# Interface mutations in a nanobody against a bacterial DUF4287 domain-containing protein

Target, a bacterial DUF4287 domain-containing protein: MSFQAYLNTIKSKTGKGPQDFRKQAEEKGLTQNGELKSSTKAGDIVKWLKDDYELGHGHAMAIYALLKGIKNEDSE

Starting nanobody, numbered sequentially: EVQLQASGGGFVQPGGSLRLSCAASGATVSSYNNGWFRQAPGKEREFVSAIYSDSPDSHYYADSVKGRFTISRDNSKNTVYLQMNSLRAEDTATYYCAWWDEGDFDGELGYWGQGTQVTVSS

In silico complex, binder last:
């Protein structure tokens, strides 16, 4: 499944896109200046997205990849 | 070549316990995220538990198993375990272990073991 397919499903389920998750991550103190803090671990992101949006593990890991900068809105 | 070998499944009564093992060759357990997933017939595969490589002392669980299942690993044996206590009929599934890195979503592009069947009689 492509990264865009994960983002499309996430948008369908939550109504939120990449910028929304970046903004919320900053507000929750998980990122600072748009970058994950060294204290923020993959499991913290998985838990946040499960708790707030009921996102499954794979979709949560897609958002983690987004926040870590490995993937972006143009990624395949 | 990385190979994962899952074992330890079986038949058990409700309330019973089983311990699953996932041993690896060709890769070092601490270099990957390690996790357990399960799939019951006719259902989608679901996340059970994980240890992430960036936080090896923190263990993560699906809500349905929290408090009953414990993930652990033994770096000297290159093995990840899932201790399953207080088993219920709803835990009946094929259990898969998976090891993946940050670029893999839900372990689809990572390494997977063959499944081991867990059956809890109702």
């Amino acid at each position: 499944m492509s990264f865009q397919a994960y983002l499309n499903t996430i948008k369908s389920k939550t109504g939120k896109g990449p910028q929304d998750f970046r903004k919320q991550a900053e507000e929750k103190g998980l990122t600072q200046n748009g970058e994950l803090k060294s204290s923020t671990k993959a499991g913290d992101i998985v838990k946040w997205l499960k708790d707030d949006y009921e996102l499954g593990h794979g979709h949560a890991m897609a958002i983690y990849a987004l926040l870590k900068g490995i993937k972006n809105e143009d990624s395949e | 070549e990385v190979q994962l070998q899952a074992s330890g499944g079986g038949f058990v009564q409700p309330g019973g316990s089983l311990r699953l093992s996932c041993a690896a060759s060709g890769a070092t357990v601490s270099s990957y995220n390690n996790g357990w997933f399960r799939q019951a017939p006719g259902k989608e595969r679901e996340f059970v538990s994980a240890i992430y490589s960036d936080s090896p002392d923190s263990h993560y669980y699906a809500d349905s198993v929290k408090g009953r299942f414990t993930i652990s690993r033994d770096n000297s044996k290159n093995t990840v375990y899932l201790q399953m206590n207080s088993l219920r009929a709803e835990d009946t599934a094929t259990y898969y272990c998976a090891w993946w890195d940050e670029g893999d979503f839900d372990g689809e592009l990572g390494y997977w073991g063959q499944g081991t069947q867990v059956t809890v009689s109702s």

Every structure and binding outcome described here is computed rather than measured.

## 1. Variant D54P/D106E

D54P with D106E is predicted to be unfavorable for binding, so the starting design stays. Binder D54, in CDR2, lies against target K41 and hydrogen-bonds to the A42 backbone, while binder D106, in CDR3, hydrogen-bonds to target Y6 and touches G58. The variant cannot be placed reliably. Proline removes a carboxylate and glutamate extends one, and either might disturb these bonds.

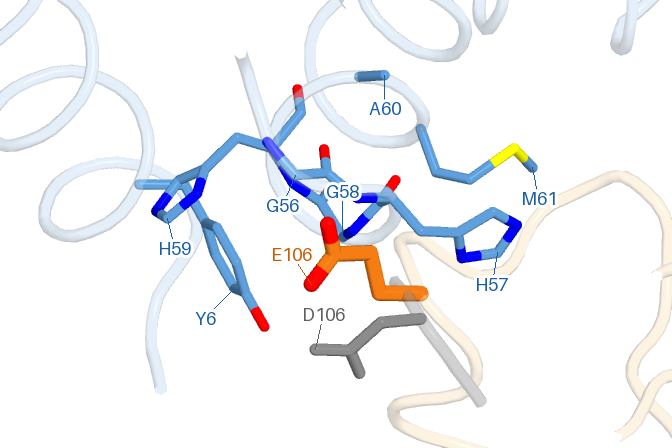
D106E overlaid on the earlier pose near target Y6 and G58, with the old side chain gray, the new orange and target residues blue. Dashes in these pictures mark polar contacts in a single prediction; a bond that most other predictions lack is treated as absent in the text.

## 2. Variant E102Q/F105P

According to the prediction, E102Q with F105P makes the binder no better or worse at holding the target, and neither is kept. In CDR3, E102 forms a salt bridge with target K68, and F105 contacts target F3, Y6, M61, A62 and K71. The variant's pose is uncertain, leaving unexplained why losing both charge and ring costs so little.

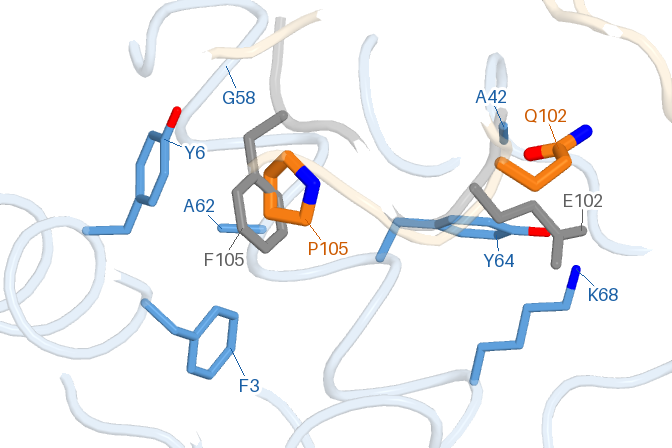
F105P and E102Q with target residues including F3, Y6, A62 and K68.

## 3. Variant D101G

The predicted effect of D101G on binding is positive, making this the best design so far. Neither residue at this CDR3 position touches the target consistently, so contacts do not explain the gain. Glycine may let the loop bend more comfortably.

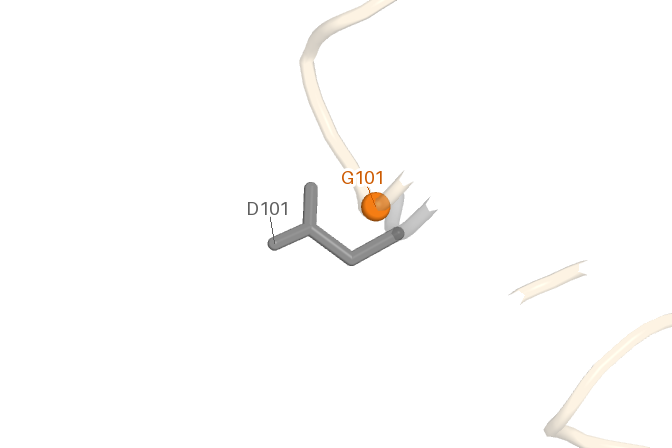
D101G, with no target residue close enough to draw.

## 4. Variant D54S/F105N

In the model, D54S with F105N seems to hurt binding severely, and both are discarded. Binder D54 now also hydrogen-bonds to target Y64, which the shorter serine may not reach. Asparagine puts a polar amide where binder F105 meets a largely nonpolar patch, including target F3, A62 and A65. No dependable pose emerges.

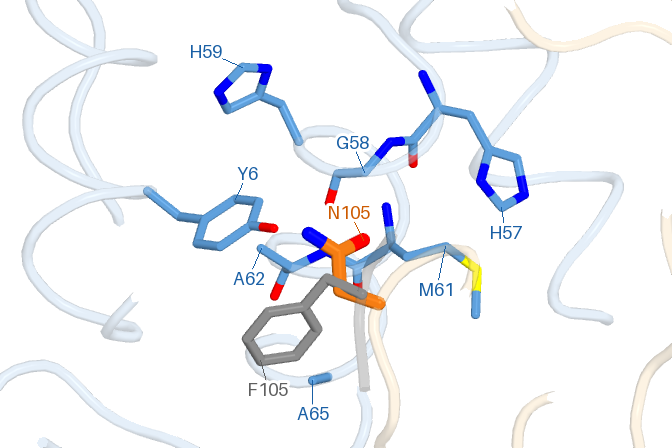
F105N overlaid on the earlier pose near target Y6, M61, A62 and A65.

## 5. Variant D106T

The computed binding call for D106T is a loss, so aspartate stays. The binder's carboxylate hydrogen-bonds to target Y6. Threonine can also hydrogen-bond, but may be poorly positioned in this design, although the pose is too uncertain to tell.

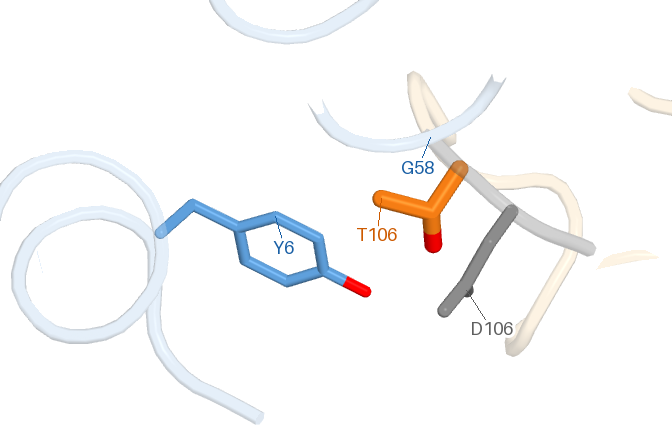
D106T beside target Y6 and G58.

## 6. Variant G107A/L109F

G107A with L109F is predicted to be strongly favorable for binding, and both are carried forward. In CDR3, F109 rests against target Y6, where leucine made no lasting contact, while position 107 stays out of contact. Binder D106 gains contact with target G58, and binder F105 loses target M61. Aromatic packing and a stiffer loop are both plausible causes, and the mutations cannot be credited separately.

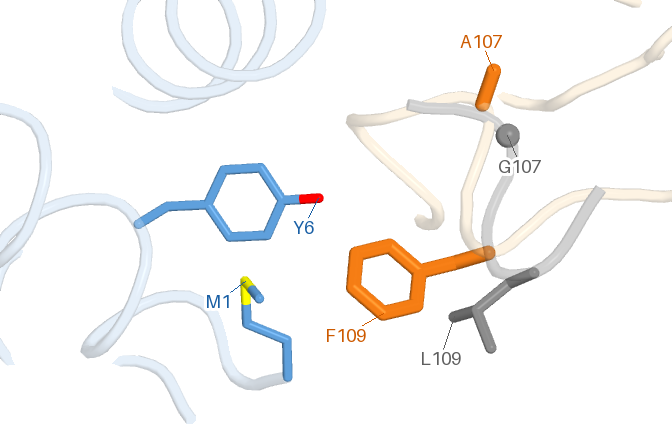
L109F and G107A with target M1 and Y6.

## 7. Variant D54Y/F109L

According to the prediction, D54Y with F109L makes the binder much worse at holding the target than the best design so far. Binder D54 hydrogen-bonds to target K41, A42 and Y64, in a space tyrosine may overfill. Leucine removes the ring that meets target Y6. The variant has no trustworthy placement and is dropped.

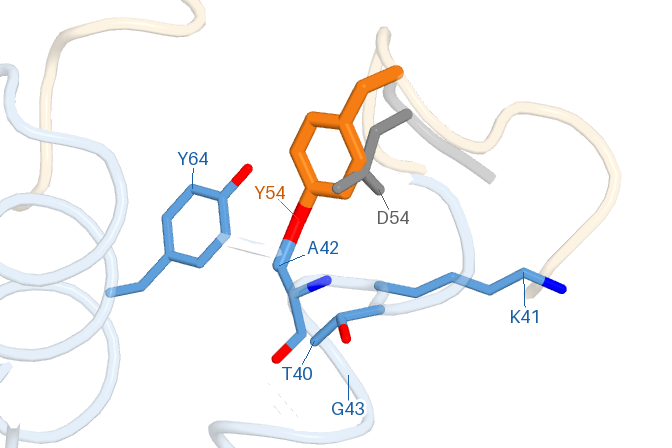
D54Y near target K41, A42 and Y64.

## 8. Variant D106T

The predicted effect of D106T, now in the design containing A107 and F109, is strongly negative, and it is not retained. Threonine still touches target Y6 and G58 but lacks aspartate's hydrogen bond to Y6. Binder Y52, E102 and F109 also lose packing against target H57, I70 and Y6, respectively, suggesting a wider shift across the interface.

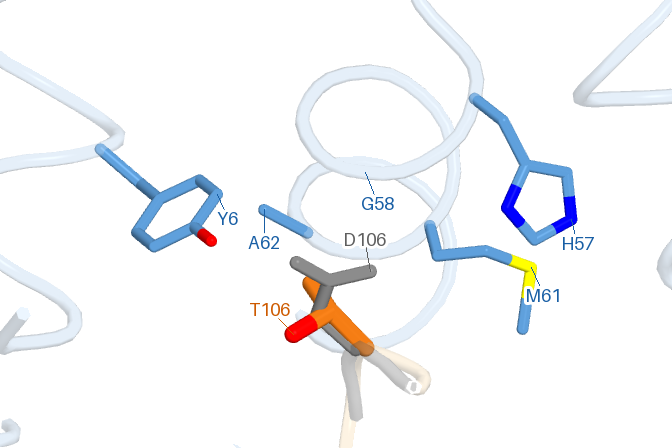
D106T with target residues including Y6, G58 and M61.

## 9. Variant F105I/D106E/E108R

Together, F105I, D106E and E108R seem to hurt modelled binding badly, and none is kept. These CDR3 positions all meet target Y6: F105 by packing, D106 also by hydrogen bonding, and E108 only marginally. Ring removal, a longer acid and charge reversal could each contribute, but the unresolved pose cannot distinguish them.

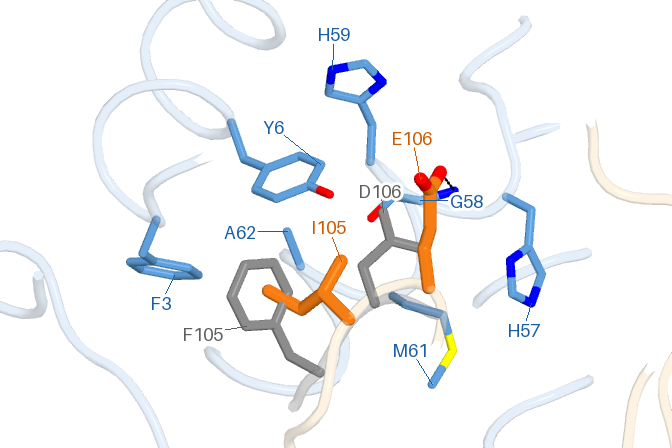
F105I and D106E near target F3, Y6, G58 and A62.

## 10. Variant F105L/F109Y

The computed call for F105L with F109Y is a large loss, so both phenylalanines remain. Leucine replaces the flat ring against target F3, Y6, A62, A65 and K71, while tyrosine adds a hydroxyl to the other ring touching Y6. Both changes look conservative, and without a reliable pose the size of the loss is unexplained.

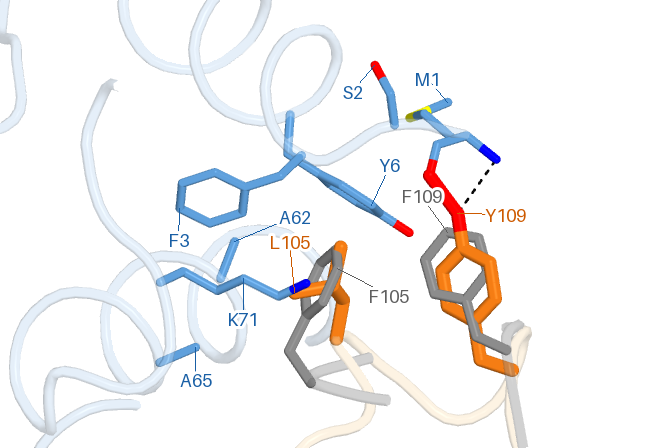
F105L and F109Y near target M1, F3, Y6 and A62.

## 11. Variant D54P/G103S

D54P with G103S is predicted to be highly unfavorable for binding and is set aside. Proline lacks both the carboxylate and the backbone NH available to binder D54 for bonding around target K41, A42 and Y64. Binder G103 makes no persistent contact, though serine could restrict CDR3. The resulting placement is uncertain.

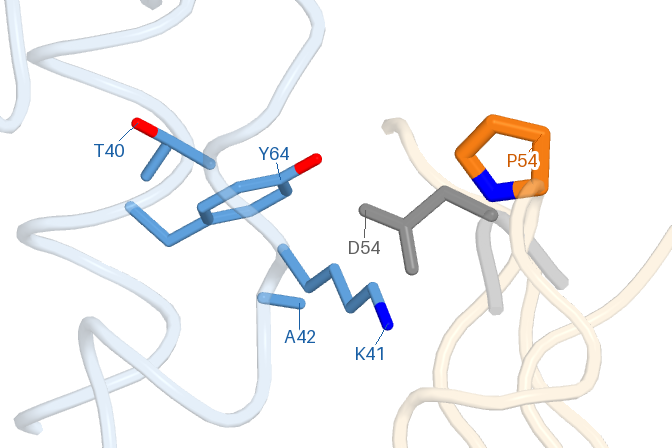
D54P beside target T40, K41, A42 and Y64.

## 12. Variant N33K/Y52I

According to the prediction, N33K with Y52I leaves the binder far less able to hold the target, and neither is adopted. N33, in CDR1, grazes target M61. Y52, in CDR2, lies against target A42, G43, H57 and M61 and hydrogen-bonds to H57. Isoleucine cannot supply that bond, and lysine may bring charge near a nonpolar surface. No convincing pose is found.

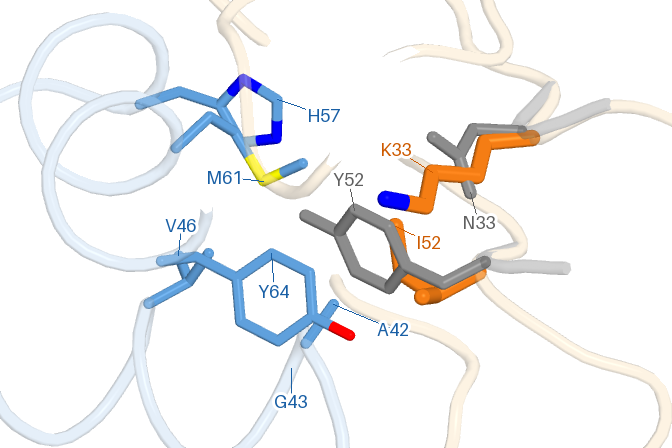
Y52I and N33K overlaid on the earlier pose near target A42, G43, H57 and M61.

## 13. Variant N33L/F109L

The modelled effect of N33L with F109L is strongly negative, leaving the best design so far unchanged. Leucine might seem suited to target M61, which binder N33 only brushes, but the variant also gives up the F109 ring against target Y6. Its pose is unreliable, and either mutation could be responsible.

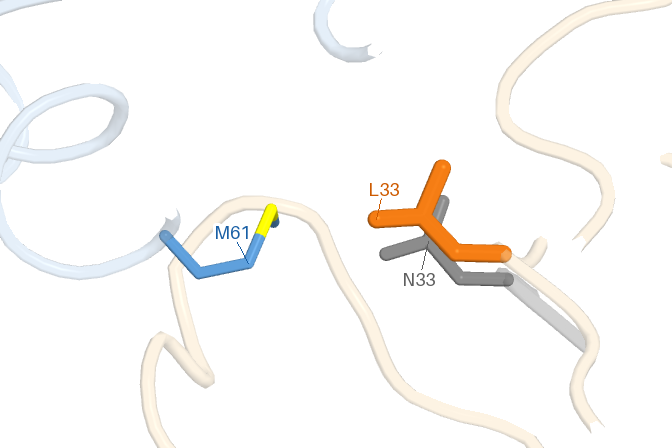
N33L beside target M61.

## 14. Variant W100R/F105L

In the model, W100R with F105L seems to damage binding greatly, and both are dropped. W100, in CDR3, covers target H57 and M61, a surface probably better suited to an indole than to flexible, charged arginine. The ring at binder position 105 also disappears, and the complex cannot be modelled with confidence.

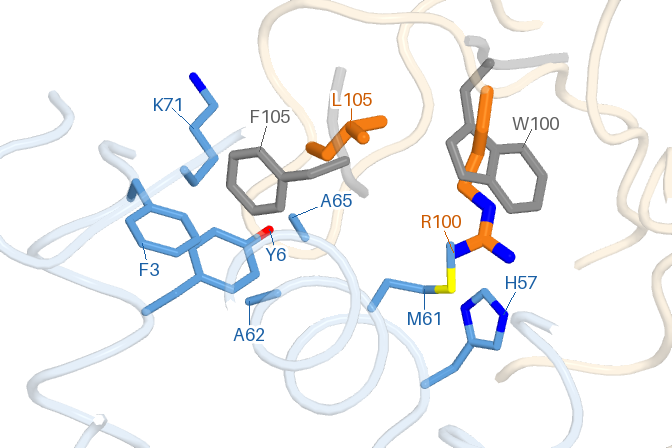
F105L and W100R overlaid on the earlier pose near target F3, Y6, H57 and M61.

## 15. Variant Y52R/D54V/F105I

The predicted call for Y52R, D54V and F105I together is a large loss, so none is retained. CDR2 loses the tyrosine bonded to target H57 and the aspartate bonded around target K41 and A42, while CDR3 loses a ring against target A62 and A65. With no reliable pose, their contributions remain inseparable.

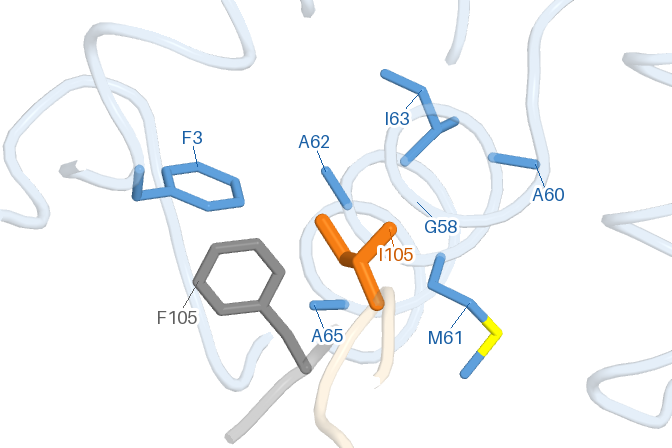
F105I overlaid on the earlier pose near target F3, M61, A62 and A65.

## 16. Variant F105V

F105V is predicted to be strongly unfavorable for binding, and phenylalanine stays. Valine keeps contact with target F3, Y6, A62 and K71 but loses A65. Binder E108 gains a hydrogen bond to the target M1 backbone, while binder E102 loses target I70. The smaller side chain may underfill the patch in this loop arrangement.

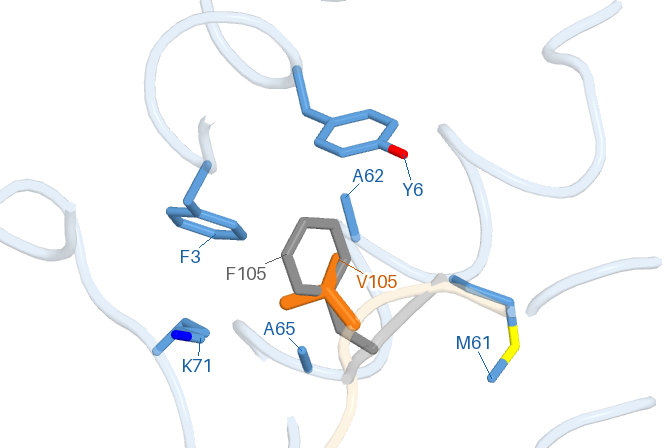
F105V among target F3, Y6, A62, A65 and K71.

## 17. Variant S55G/F105V/D106T

According to the prediction, S55G, F105V and D106T together make the binder far better at holding the target, giving a new best design so far. Binder V105 contacts target A62, A65 and K71, without phenylalanine's reach to F3 and Y6. Binder T106 preserves both the hydrogen bond to target Y6 and the packing against Y6 and G58.

In CDR2, G55 gives up serine's contact with target K41, but binder S58 now touches K41 and hydrogen-bonds to the target A42 and G43 backbone. Binder Y52 loses its packing against target H57, D54 its bond to target Y64, and Y60 its contact with target G43.

F105V and D106T each lower predicted binding alone, so their value depends on context. Glycine may let CDR2 settle differently, but S55G is never tested separately.

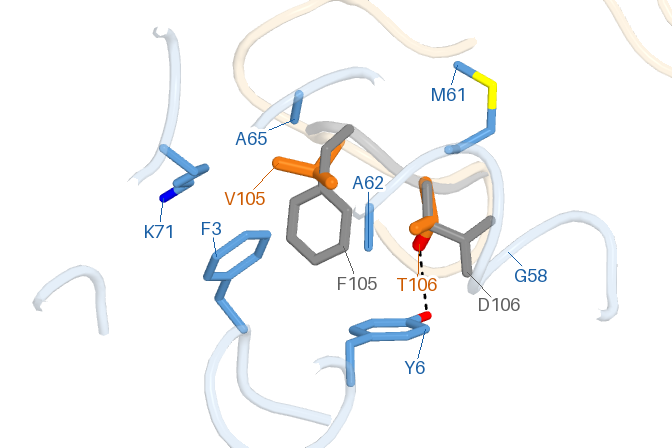
F105V and D106T near target Y6, G58, A62, A65 and K71.

## 18. Variant S58F/V105Y

The computed effect of S58F with V105Y is strongly negative, and neither is kept. Phenylalanine removes the binder S58 hydroxyl beside the target A42 and G43 backbone. Tyrosine may crowd the site valine occupies against target A62, A65 and K71, although phenylalanine fits there in earlier designs. The variant's placement remains unresolved.

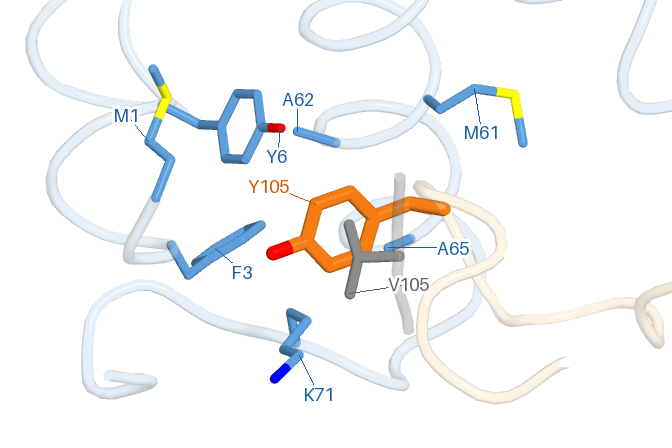
V105Y near target F3, Y6, A62, A65 and K71.

## The final design and what the target favors

The best design overall is variant 17, which carries S55G, D101G, F105V, D106T, G107A and L109F. It has a confidently modelled interface and is predicted to bind far better than the starting nanobody.

Final sequence: EVQLQASGGGFVQPGGSLRLSCAASGATVSSYNNGWFRQAPGKEREFVSAIYSDGPDSHYYADSVKGRFTISRDNSKNTVYLQMNSLRAEDTATYYCAWWGEGDVTAEFGYWGQGTQVTVSS

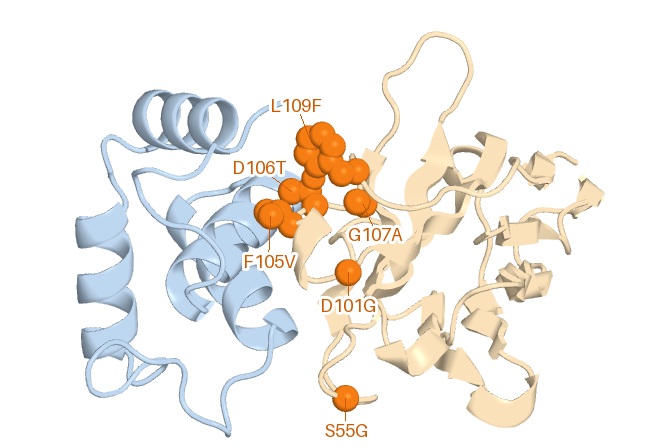
The final complex, with the target pale blue, the binder pale orange and side chains differing from the start as orange spheres.

The predictions favor small polar side chains facing target K41, A42 and G43, supplied by binder D54 and S58. They favor aromatics around target H57: binder Y52 hydrogen-bonds to it, framework F47 and CDR3 W100 lie against it, and Y52 and W100 also cover target M61. Framework Y60 rests on target V46, K47 and K50, while acidic binder E102 pairs with target K68, although that charge is not shown to be essential.

Near target A62 and A65, the favored residue at binder position 105 is nonpolar, with a size that suits the surrounding design. Target Y6 takes hydrogen bonds from binder T106 and E108, and target M1 meets E108 and the F109 ring. Glycine is favored over aspartate at position 101, despite making no steady contact.

The predictions discourage replacing Y52, D54, S58, W100 or F109, though that evidence comes entirely from combined mutations. They also discourage introducing V105 or T106 alone, since these are favored only together and alongside G55.